# Side-chain changes in a minibinder modelled against a Mut7-C RNAse domain

The starting design was an 81-residue helical minibinder, modelled against a Mut7-C RNAse domain-containing protein from Candidatus Bathyarchaeota. All structures and binding outcomes described here were predicted by computer, and none was measured.

Target sequence: MKRDEPRFLVDGMLGSLARWLRMLGYDVEYKSEWEDERLLKEAARSGRVLLTGDLELYRRASRKALRAYLVKVGDRDEALHKLSERFRLRLTLNPKLSRCPLCNTPLKPVGKREAEGKVPPSVLRRKRRFWICRNPGCGKIYWKGSHWDKIKDTLRKVSDRRG

Starting binder sequence: DEELDEAIKNGFGYAPSPKVEIVFKELEKLVKEFAKIKDPEERRRVIEERTKEIFKKYGLENEKGLMKEAVEDMIELAKEQ

The two are predicted to dock like this:
Amino acid sequence: MKRDEPRFLVDGMLGSLARWLRMLGYDVEYKSEWEDERLLKEAARSGRVLLTGDLELYRRASRKALRAYLVKVGDRDEALHKLSERFRLRLTLNPKLSRCPLCNTPLKPVGKREAEGKVPPSVLRRKRRFWICRNPGCGKIYWKGSHWDKIKDTLRKVSDRRG
Amino acid sequence: DEELDEAIKNGFGYAPSPKVEIVFKELEKLVKEFAKIKDPEERRRVIEERTKEIFKKYGLENEKGLMKEAVEDMIELAKEQ
């Protein structure tokens, strides 16, 4: 029996974690302005796993028999490691699977034509492959540059923490 | 996480600046010369040397990540010649 990938709902204090999980390809709803009661209602409605650093919110979700996970704030790499163990997450950066860290919409591969006017001129001349957010209202574009390599290195270290 | 936010802002690339654009324009002028070097190992060495020189010329010698990216990109452009 195959299990669907987890979908997450992240409280307002964990925005960075939401962006990391989106880059890894996971569907993560993040609404920084929502109060606890609204988060609980949405978790119940959507069936998403509520990720929170707030013990009281976690306990409220648990009493309602909602899926929830308490994140220990203060160490991003440990949080990602623990989440990967708990939910069997992949910790590899693959743009074919990635979602836009800004808006949660899947990315799509594009070439130089679609990137023209949207990236620095030197990037357009040097790079052949780009990925764009499928949300027309967002339209953010990405490529494999120096920060991509740094993010890959961070994820490798997170994967190795069990060591 | 300021590093992640900066990376996202710039599409996972280096932040654009006039100095960075000039550096890549200068390197690109050398691509045909790089392509003439048949030995891949020698070509990489020459590209690394010239990239280091040009980055230093514009005060970017400490941008090690961008310099590494530039070397790999110039290698790929030279292959396309």
């Amino acid at each position: 029996m195959k299990r669907d990938e987890p979908r997450f709902l992240v409280d307002g204090m964990l925005g960075s974690l939401a962006r990391w999980l989106r880059m890894l390809g996971y569907d993560v709803e993040y609404k920084s302005e929502w109060e606890d009661e609204r988060l609980l209602k949405e978790a119940a409605r959507s069936g998403r796993v509520l990720l929170t650093g707030d013990l009281e919110l976690y306990r409220r979700a648990s009493r309602k028999a909602l899926r929830a996970y308490l994140v220990k704030v203060g160490d991003r790499d440990e949080a990602l490691h623990k989440l990967s163990e708990r939910f069997r997450l992949r910790l590899t950066l693959n743009p074919k699977l990635s979602r836009c860290p800004l808006c949660n919409t899947p990315l799509k591969p594009v070439g130089k034509r679609e990137a023209e006017g949207k990236v620095p001129p030197s990037v357009l001349r040097r790079k052949r492959r780009f990925w764009i957010c499928r949300n027309p209202g967002c339209g953010k574009i990405y490529w494999k540059g120096s920060h991509w390599d740094k993010i890959k290195d961070t994820l490798r270290k997170v994967s190795d923490r069990r060591g | 996480d300021e590093e992640l936010d900066e990376a996202i802002k710039n599409g996972f690339g280096y932040a654009p600046s006039p100095k960075v654009e000039i550096v890549f324009k200068e390197l690109e002028k050398l691509v045909k010369e790089f392509a003439k070097i048949k030995d891949p190992e020698e070509r990489r060495r020459v590209i690394e040397e010239r990239t280091k020189e040009i980055f230093k010329k514009y005060g970017l010698e400490n941008e090690k990540g961008l310099m590494k990216e530039a070397v790999e990109d110039m290698i790929e452009l030279a292959k396309e010649q």

The binder's first helix lay against target Arg19, Trp20 and Met23. The following loop formed backbone hydrogen bonds with target Trp143, His147 and Trp148, and set binder Phe12 among hydrophobic side chains. Helices 2 and 4 presented acidic residues to a basic stretch of the target running from Arg125 to Arg128. Each mutant was made from the best design so far and compared with it.

## 1. Mutant E80Q

E80Q was predicted to be harmless but brought no gain, and it was not kept. Binder Glu80, in helix 4, had formed a salt bridge with target Arg128, whereas the neutral glutamine only grazed that residue. This ion pair therefore appeared to contribute little.

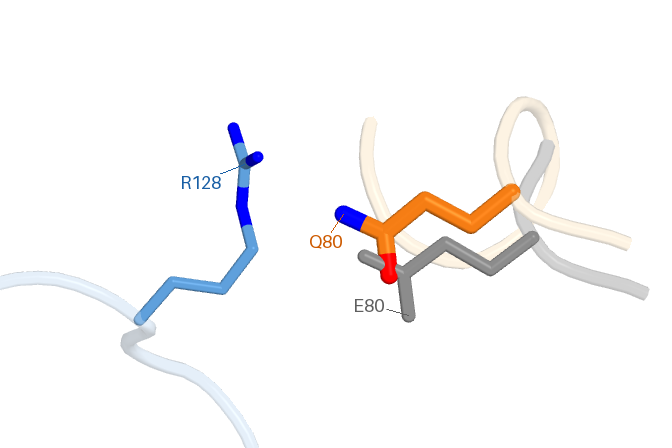
E80Q beside target Arg128, with the old side chain in gray, the new one in orange and the target in blue. These views use one predicted model apiece and draw its polar contacts as dashes; the description keeps to bonds found in a majority of the models.

## 2. Mutant A7E

The calculation strongly disfavored A7E. Like the alanine it replaced in helix 1, the glutamate rested against target His147, but binder Asp1 lost its hydrogen bond to target Trp20. A long, charged side chain may have fitted poorly where a methyl group had let the helix sit close.

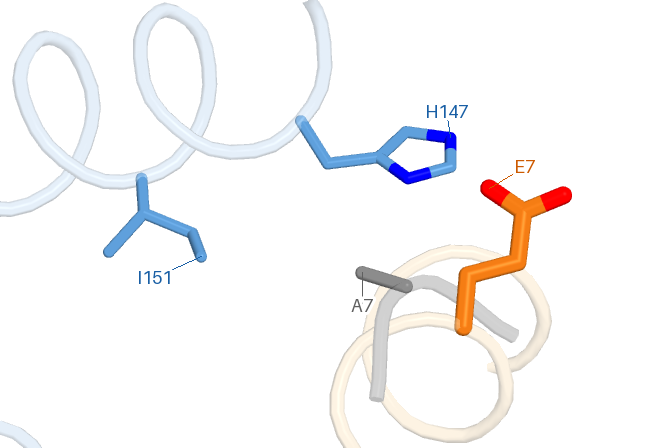
A7E with target His147 and Ile151.

## 3. Mutant F12W

F12W was a better predicted binder and became the best design so far. In the binder loop, Phe12 had contacted target Met23, Tyr142, Trp148 and Ile151. Tryptophan gave up Ile151 but kept the others and also reached Pro95, Leu107 and Trp143. Its backbone retained hydrogen bonds to target His147 and Trp148 and added one to Gly145. The larger indole ring probably filled this hydrophobic pocket more completely.

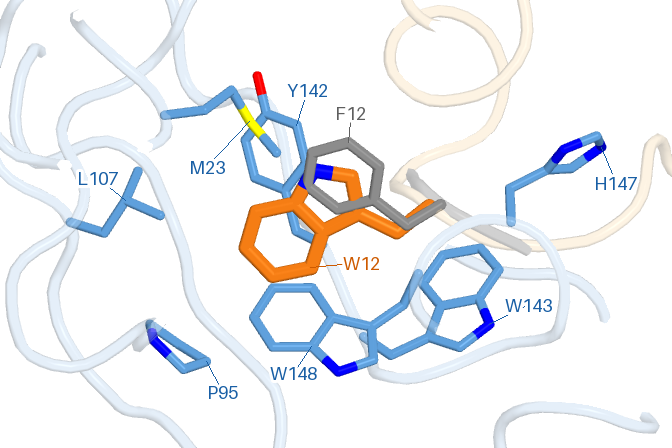
F12W among target Met23, Pro95, Leu107, Tyr142, Trp143, His147 and Trp148.

## 4. Mutant G65Y

G65Y left predicted binding essentially unchanged and was not carried forward. Binder Gly65, in helix 4, had scarcely reached target Ser146. Tyrosine lay against target Ser146, Asp149, Lys150 and Asp153, hydrogen-bonding to the last. Elsewhere, binder Glu21 gained a salt bridge to target Arg125, while it and binder Phe24 lost packing against target Ser122. The gains and losses may have cancelled.

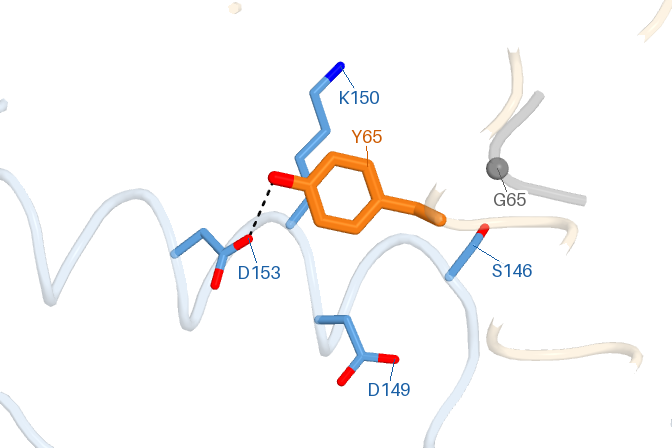
G65Y with target Ser146, Asp149, Lys150 and Asp153.

## 5. Mutant N10V

N10V was predicted to be harmful. Binder Asn10, at the end of helix 1, had only brushed target Lys140 and Trp143, and the valine made a backbone hydrogen bond to Lys140. Along the helix, binder Asp5 gained contact with target Ser16, but binder Asp1 lost its bond to target Trp20 and binder Leu4 its packing against target Arg19. A β-branched residue, generally ill-suited to helices, may have shifted this segment.

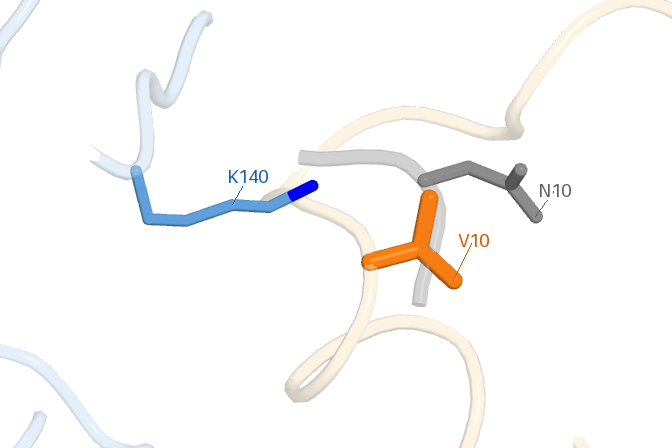
N10V beside target Lys140.

## 6. Mutant D1V/M74N

D1V/M74N was a far poorer predicted binder. At the binder's N-terminus, Asp1 had hydrogen-bonded to target Ser16 and Trp20 and paired with Arg76, while Met74 in helix 4 had lain against target Arg126. Neither replacement held a consistent contact, and binder Asp5 lost its salt bridge to target Arg19. The lost charge, the lost hydrophobic packing or both could have been responsible.

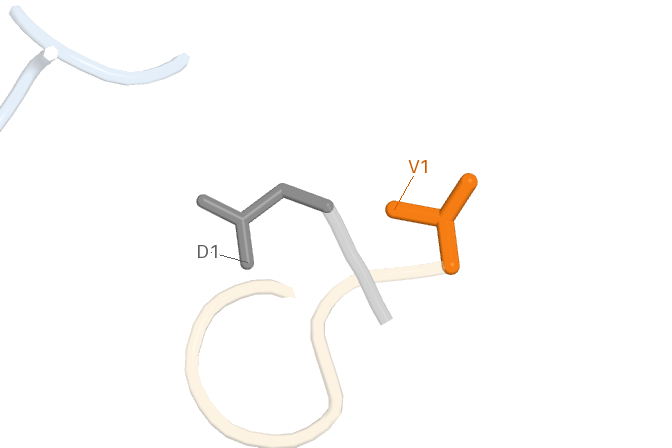
D1V, with the old binder laid onto the new pose and no target residue near enough to draw.

## 7. Mutant G11Y

G11Y was strongly disfavored by the calculation. Gly11, in the binder loop, had shared a backbone hydrogen bond with target Trp143. Tyrosine leaned against Trp143 but lost that bond, and the contacts of helix 1 rearranged. Glycine permits backbone shapes that other residues adopt poorly, which probably allowed the two chains to pair closely here.

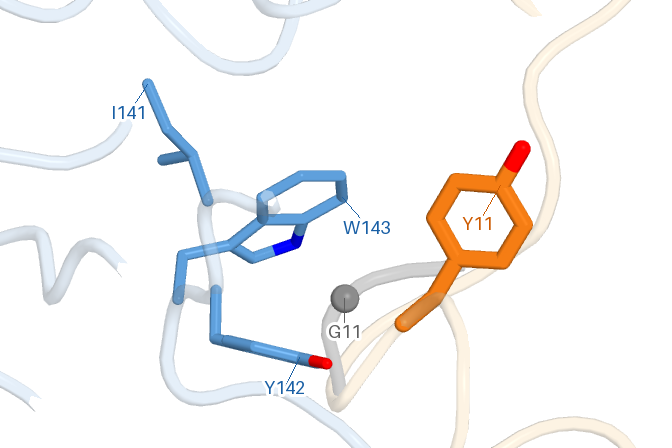
G11Y with target Ile141, Tyr142 and Trp143.

## 8. Mutant P16A/E21K

Together, the mutations P16A/E21K were predicted to be very harmful. Binder Pro16, in the loop, had rested on target Pro120, and Glu21 in helix 2 had contacted target Pro121 and hydrogen-bonded to Ser122. The mutant could not be placed reliably on the target. Alanine may have loosened the loop, and lysine may have been repelled by the nearby basic stretch, but the effects could not be separated.

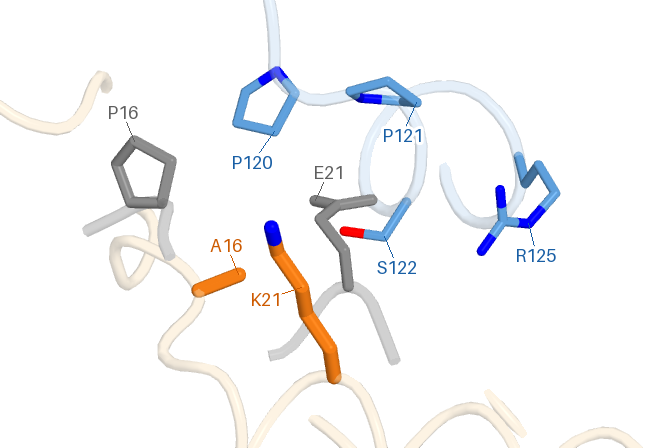
P16A/E21K with target Pro120, Pro121, Ser122 and Arg125.

## 9. Mutant G11W/W12Y

The calculation heavily disfavored G11W/W12Y. These binder loop positions had supplied backbone pairing with target Trp143 and the ring filling the adjacent pocket, and no dependable binding geometry emerged once they were changed. Given the result for G11Y, losing the glycine might have been sufficient, so the effect of tyrosine at position 12 remained unknown.

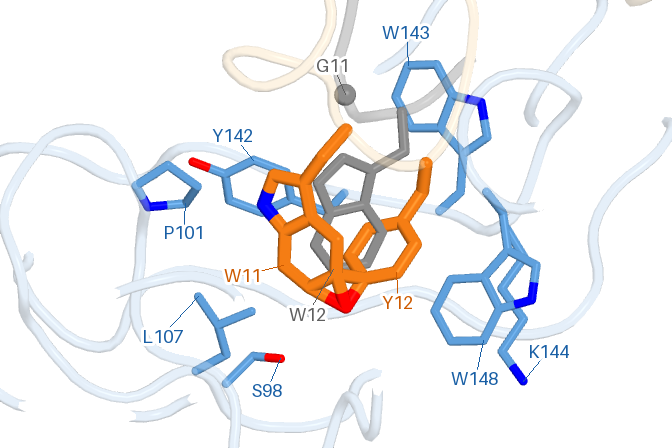
G11W/W12Y with target residues including Leu107, Tyr142, Trp143 and Trp148.

## 10. Mutant E69D

E69D gave a poorer predicted binder. Binder Glu69, in helix 4, had formed salt bridges with target Arg126 and Lys127 and a hydrogen bond to the Ser146 backbone. Aspartate kept the Lys127 pairing and lay against target Gly145 and Ser146, but lost the Arg126 bridge and the hydrogen bond. With the charge unchanged, the missing methylene group suggested a problem of reach.

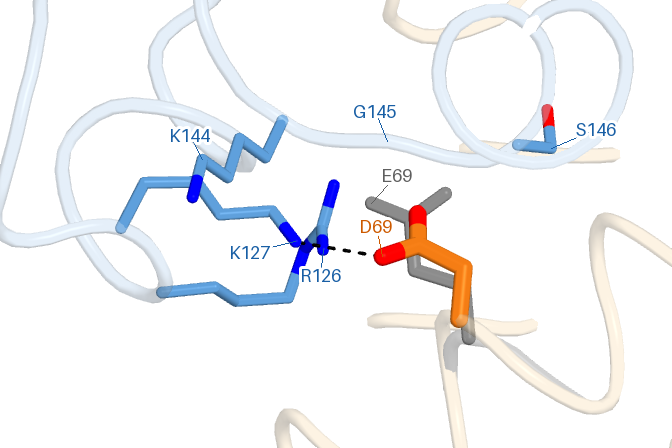
E69D with target Arg126, Lys127, Lys144, Gly145 and Ser146.

## 11. Mutant W12H

W12H was predicted to be severely harmful. Binder Trp12 had spanned the pocket lined by target Met23, Pro95, Leu107 and several aromatic residues, whereas with histidine the binder's placement became uncertain. Imidazole is smaller and more polar than the ring of either phenylalanine or tryptophan, and it probably buried too little hydrophobic surface to anchor the loop.

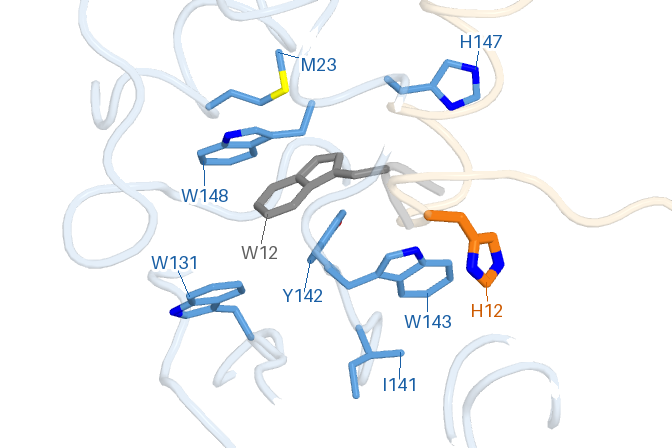
W12H with target residues including Met23, Tyr142, Trp143 and Trp148.

## 12. Mutant E6D/E21R

E6D/E21R was a much poorer predicted binder. Glu6, in binder helix 1, had lain against target His147, and binder Glu21 had hydrogen-bonded to target Ser122. The mutant yielded no trustworthy arrangement of the complex. A positive charge at position 21 was again a plausible cause, although the shorter, less helix-favoring aspartate at position 6 could also have contributed.

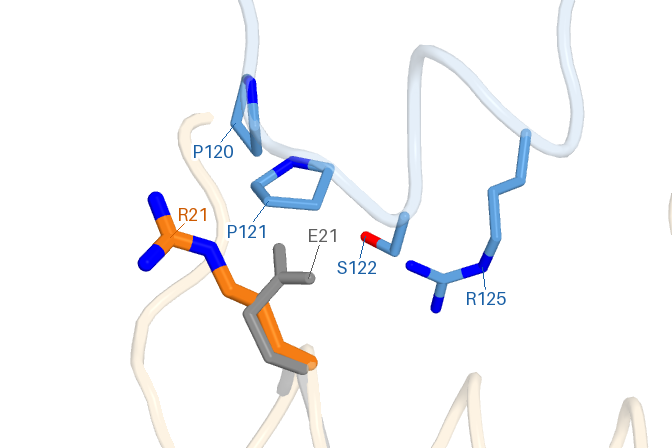
E21R laid onto the earlier design's pose, with target Pro120, Pro121, Ser122 and Arg125.

## 13. Mutant D1Q/K9R

For D1Q/K9R, the predicted harm was large. Glutamine lost the hydrogen bonds of binder Asp1 to target Ser16 and Trp20 and only skimmed its former salt-bridge partner, Arg76. In helix 1, the backbone of Lys9 had bonded to target Lys140, whereas arginine lay against target Leu102 and the like-charged Arg19. Lost attraction and new repulsion were both plausible causes, and neither was tested alone.

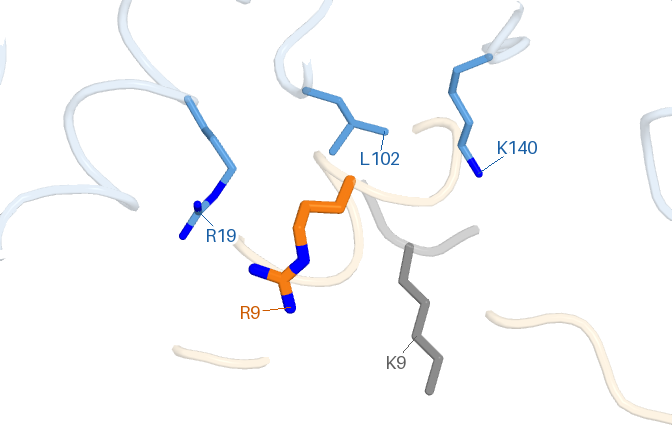
K9R with target Arg19, Leu102 and Lys140.

## 14. Mutant K25D

The calculation was indifferent to K25D, which was not retained. Binder Lys25, in helix 2, had made marginal contact with target Arg125, and aspartate formed a salt bridge there. The contacts did not explain the lack of benefit, although exposed ion pairs often barely repay the cost of shedding water.

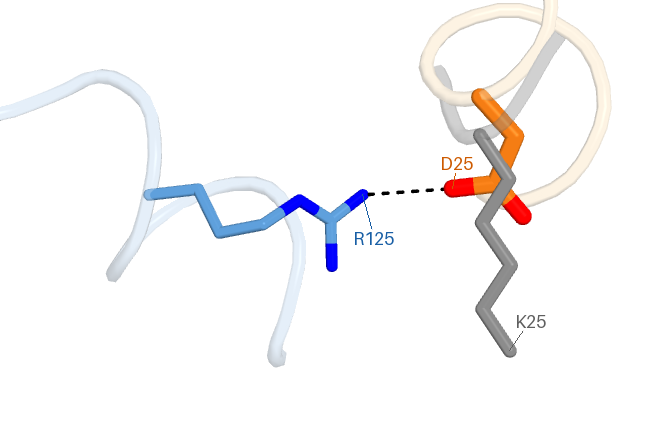
K25D beside target Arg125.

## 15. Mutant L4W/D73E

L4W/D73E was sharply disfavored by the calculation. Leu4, in binder helix 1, had nestled against target Arg19, Trp20 and Met23, and Asp73 in helix 4 had formed salt bridges with target Arg126 and Lys127. The mutant's contacts could not be assigned reliably. Tryptophan may have crowded the first site, or the longer glutamate may have misplaced its charge at the second.

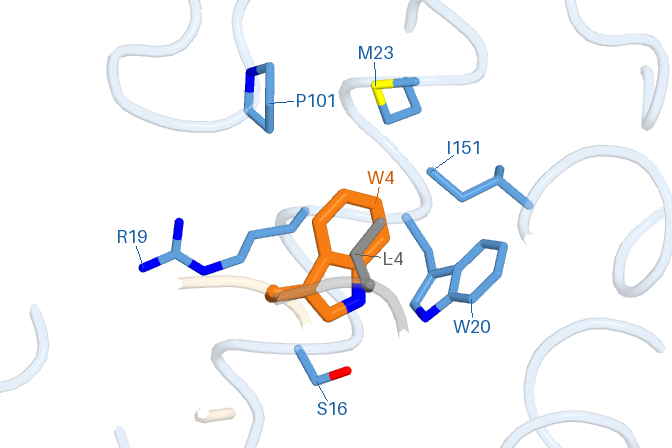
L4W with target residues including Arg19, Trp20 and Met23.

## 16. Mutant A15P/F55L

A15P/F55L was predicted to be very helpful and became the best design so far. Binder Ala15, in the loop, had made no lasting target contact. Proline settled against target His147, and neighboring binder Tyr14 gained contact with target Ser146. Position 55, in helix 3, had no consistent target contact before or after. Proline may have stiffened the loop in its bound shape, and leucine may have adjusted the binder's own packing, but neither could be credited alone.

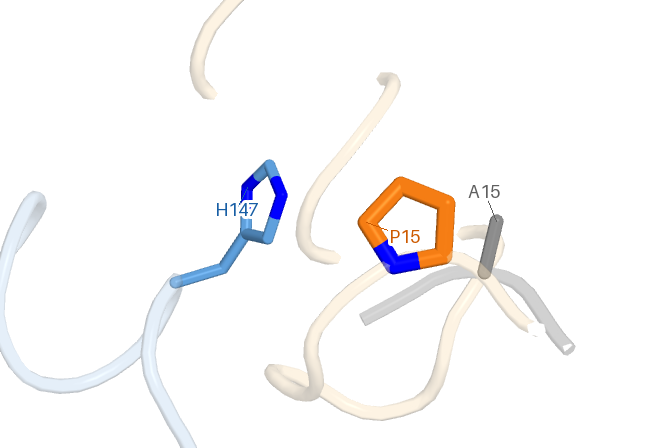
A15P beside target His147.

## 17. Mutant D73Q

D73Q produced a far poorer predicted binder and was discarded. Binder Asp73, in helix 4, had lain against target Arg126 and paired with both it and Lys127. With the longer, neutral glutamine, the model found no convincing way to seat the binder. A short acidic side chain thus appeared important here, consistent with the result for L4W/D73E.

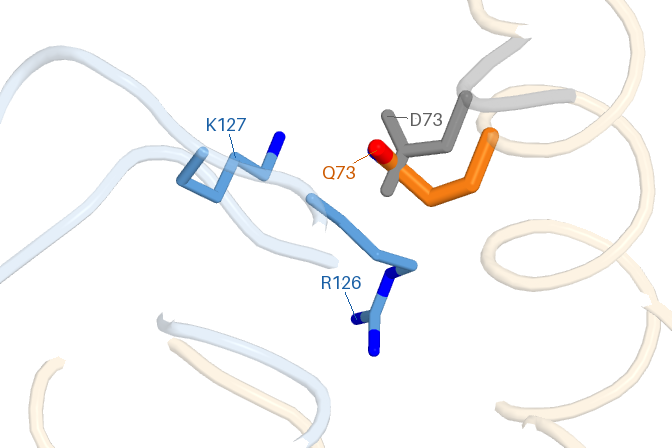
D73Q with target Arg126 and Lys127.

## The final design and what the predictions favor

The best design overall carried F12W/A15P/F55L. It was a far better predicted binder than the starting design, and its interface was modelled with confidence.

Final binder sequence: DEELDEAIKNGWGYPPSPKVEIVFKELEKLVKEFAKIKDPEERRRVIEERTKEILKKYGLENEKGLMKEAVEDMIELAKEQ

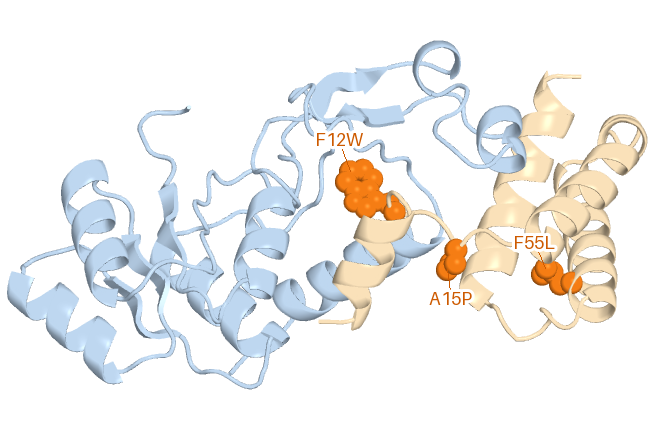
The final complex, with the target in pale blue, the binder in pale orange and the side chains changed by F12W/A15P/F55L as orange spheres.

The predictions favored a binder loop that paired closely with the target backbone and filled the hydrophobic pocket around target Met23, Tyr142 and Trp148. This meant glycine at binder position 11 and a large aromatic residue at position 12, where tryptophan outperformed phenylalanine and histidine fared badly. Binder Pro15 and Leu55 were favored as a pair.

Facing target Arg126 and Lys127, the calculation preferred acids of suitable length: glutamate at binder position 69 and aspartate at 73. By contrast, removing a salt bridge at binder position 80 or adding one at 25 made little difference, as did extra contact at 65. In helix 1, a small alanine was preferred to glutamate at position 7, and asparagine to valine at 10. Keeping binder Asp1, Leu4, Glu21 and Met74 also appeared prudent, though that evidence came only from paired mutations.

Overall, the predictions argued against bulk at binder position 11, a small polar ring at 12, and a shortened acid at 69 or a neutral amide at 73. More tentatively, they argued against bringing positive charge close to target Arg19 or the basic stretch beginning at Arg125.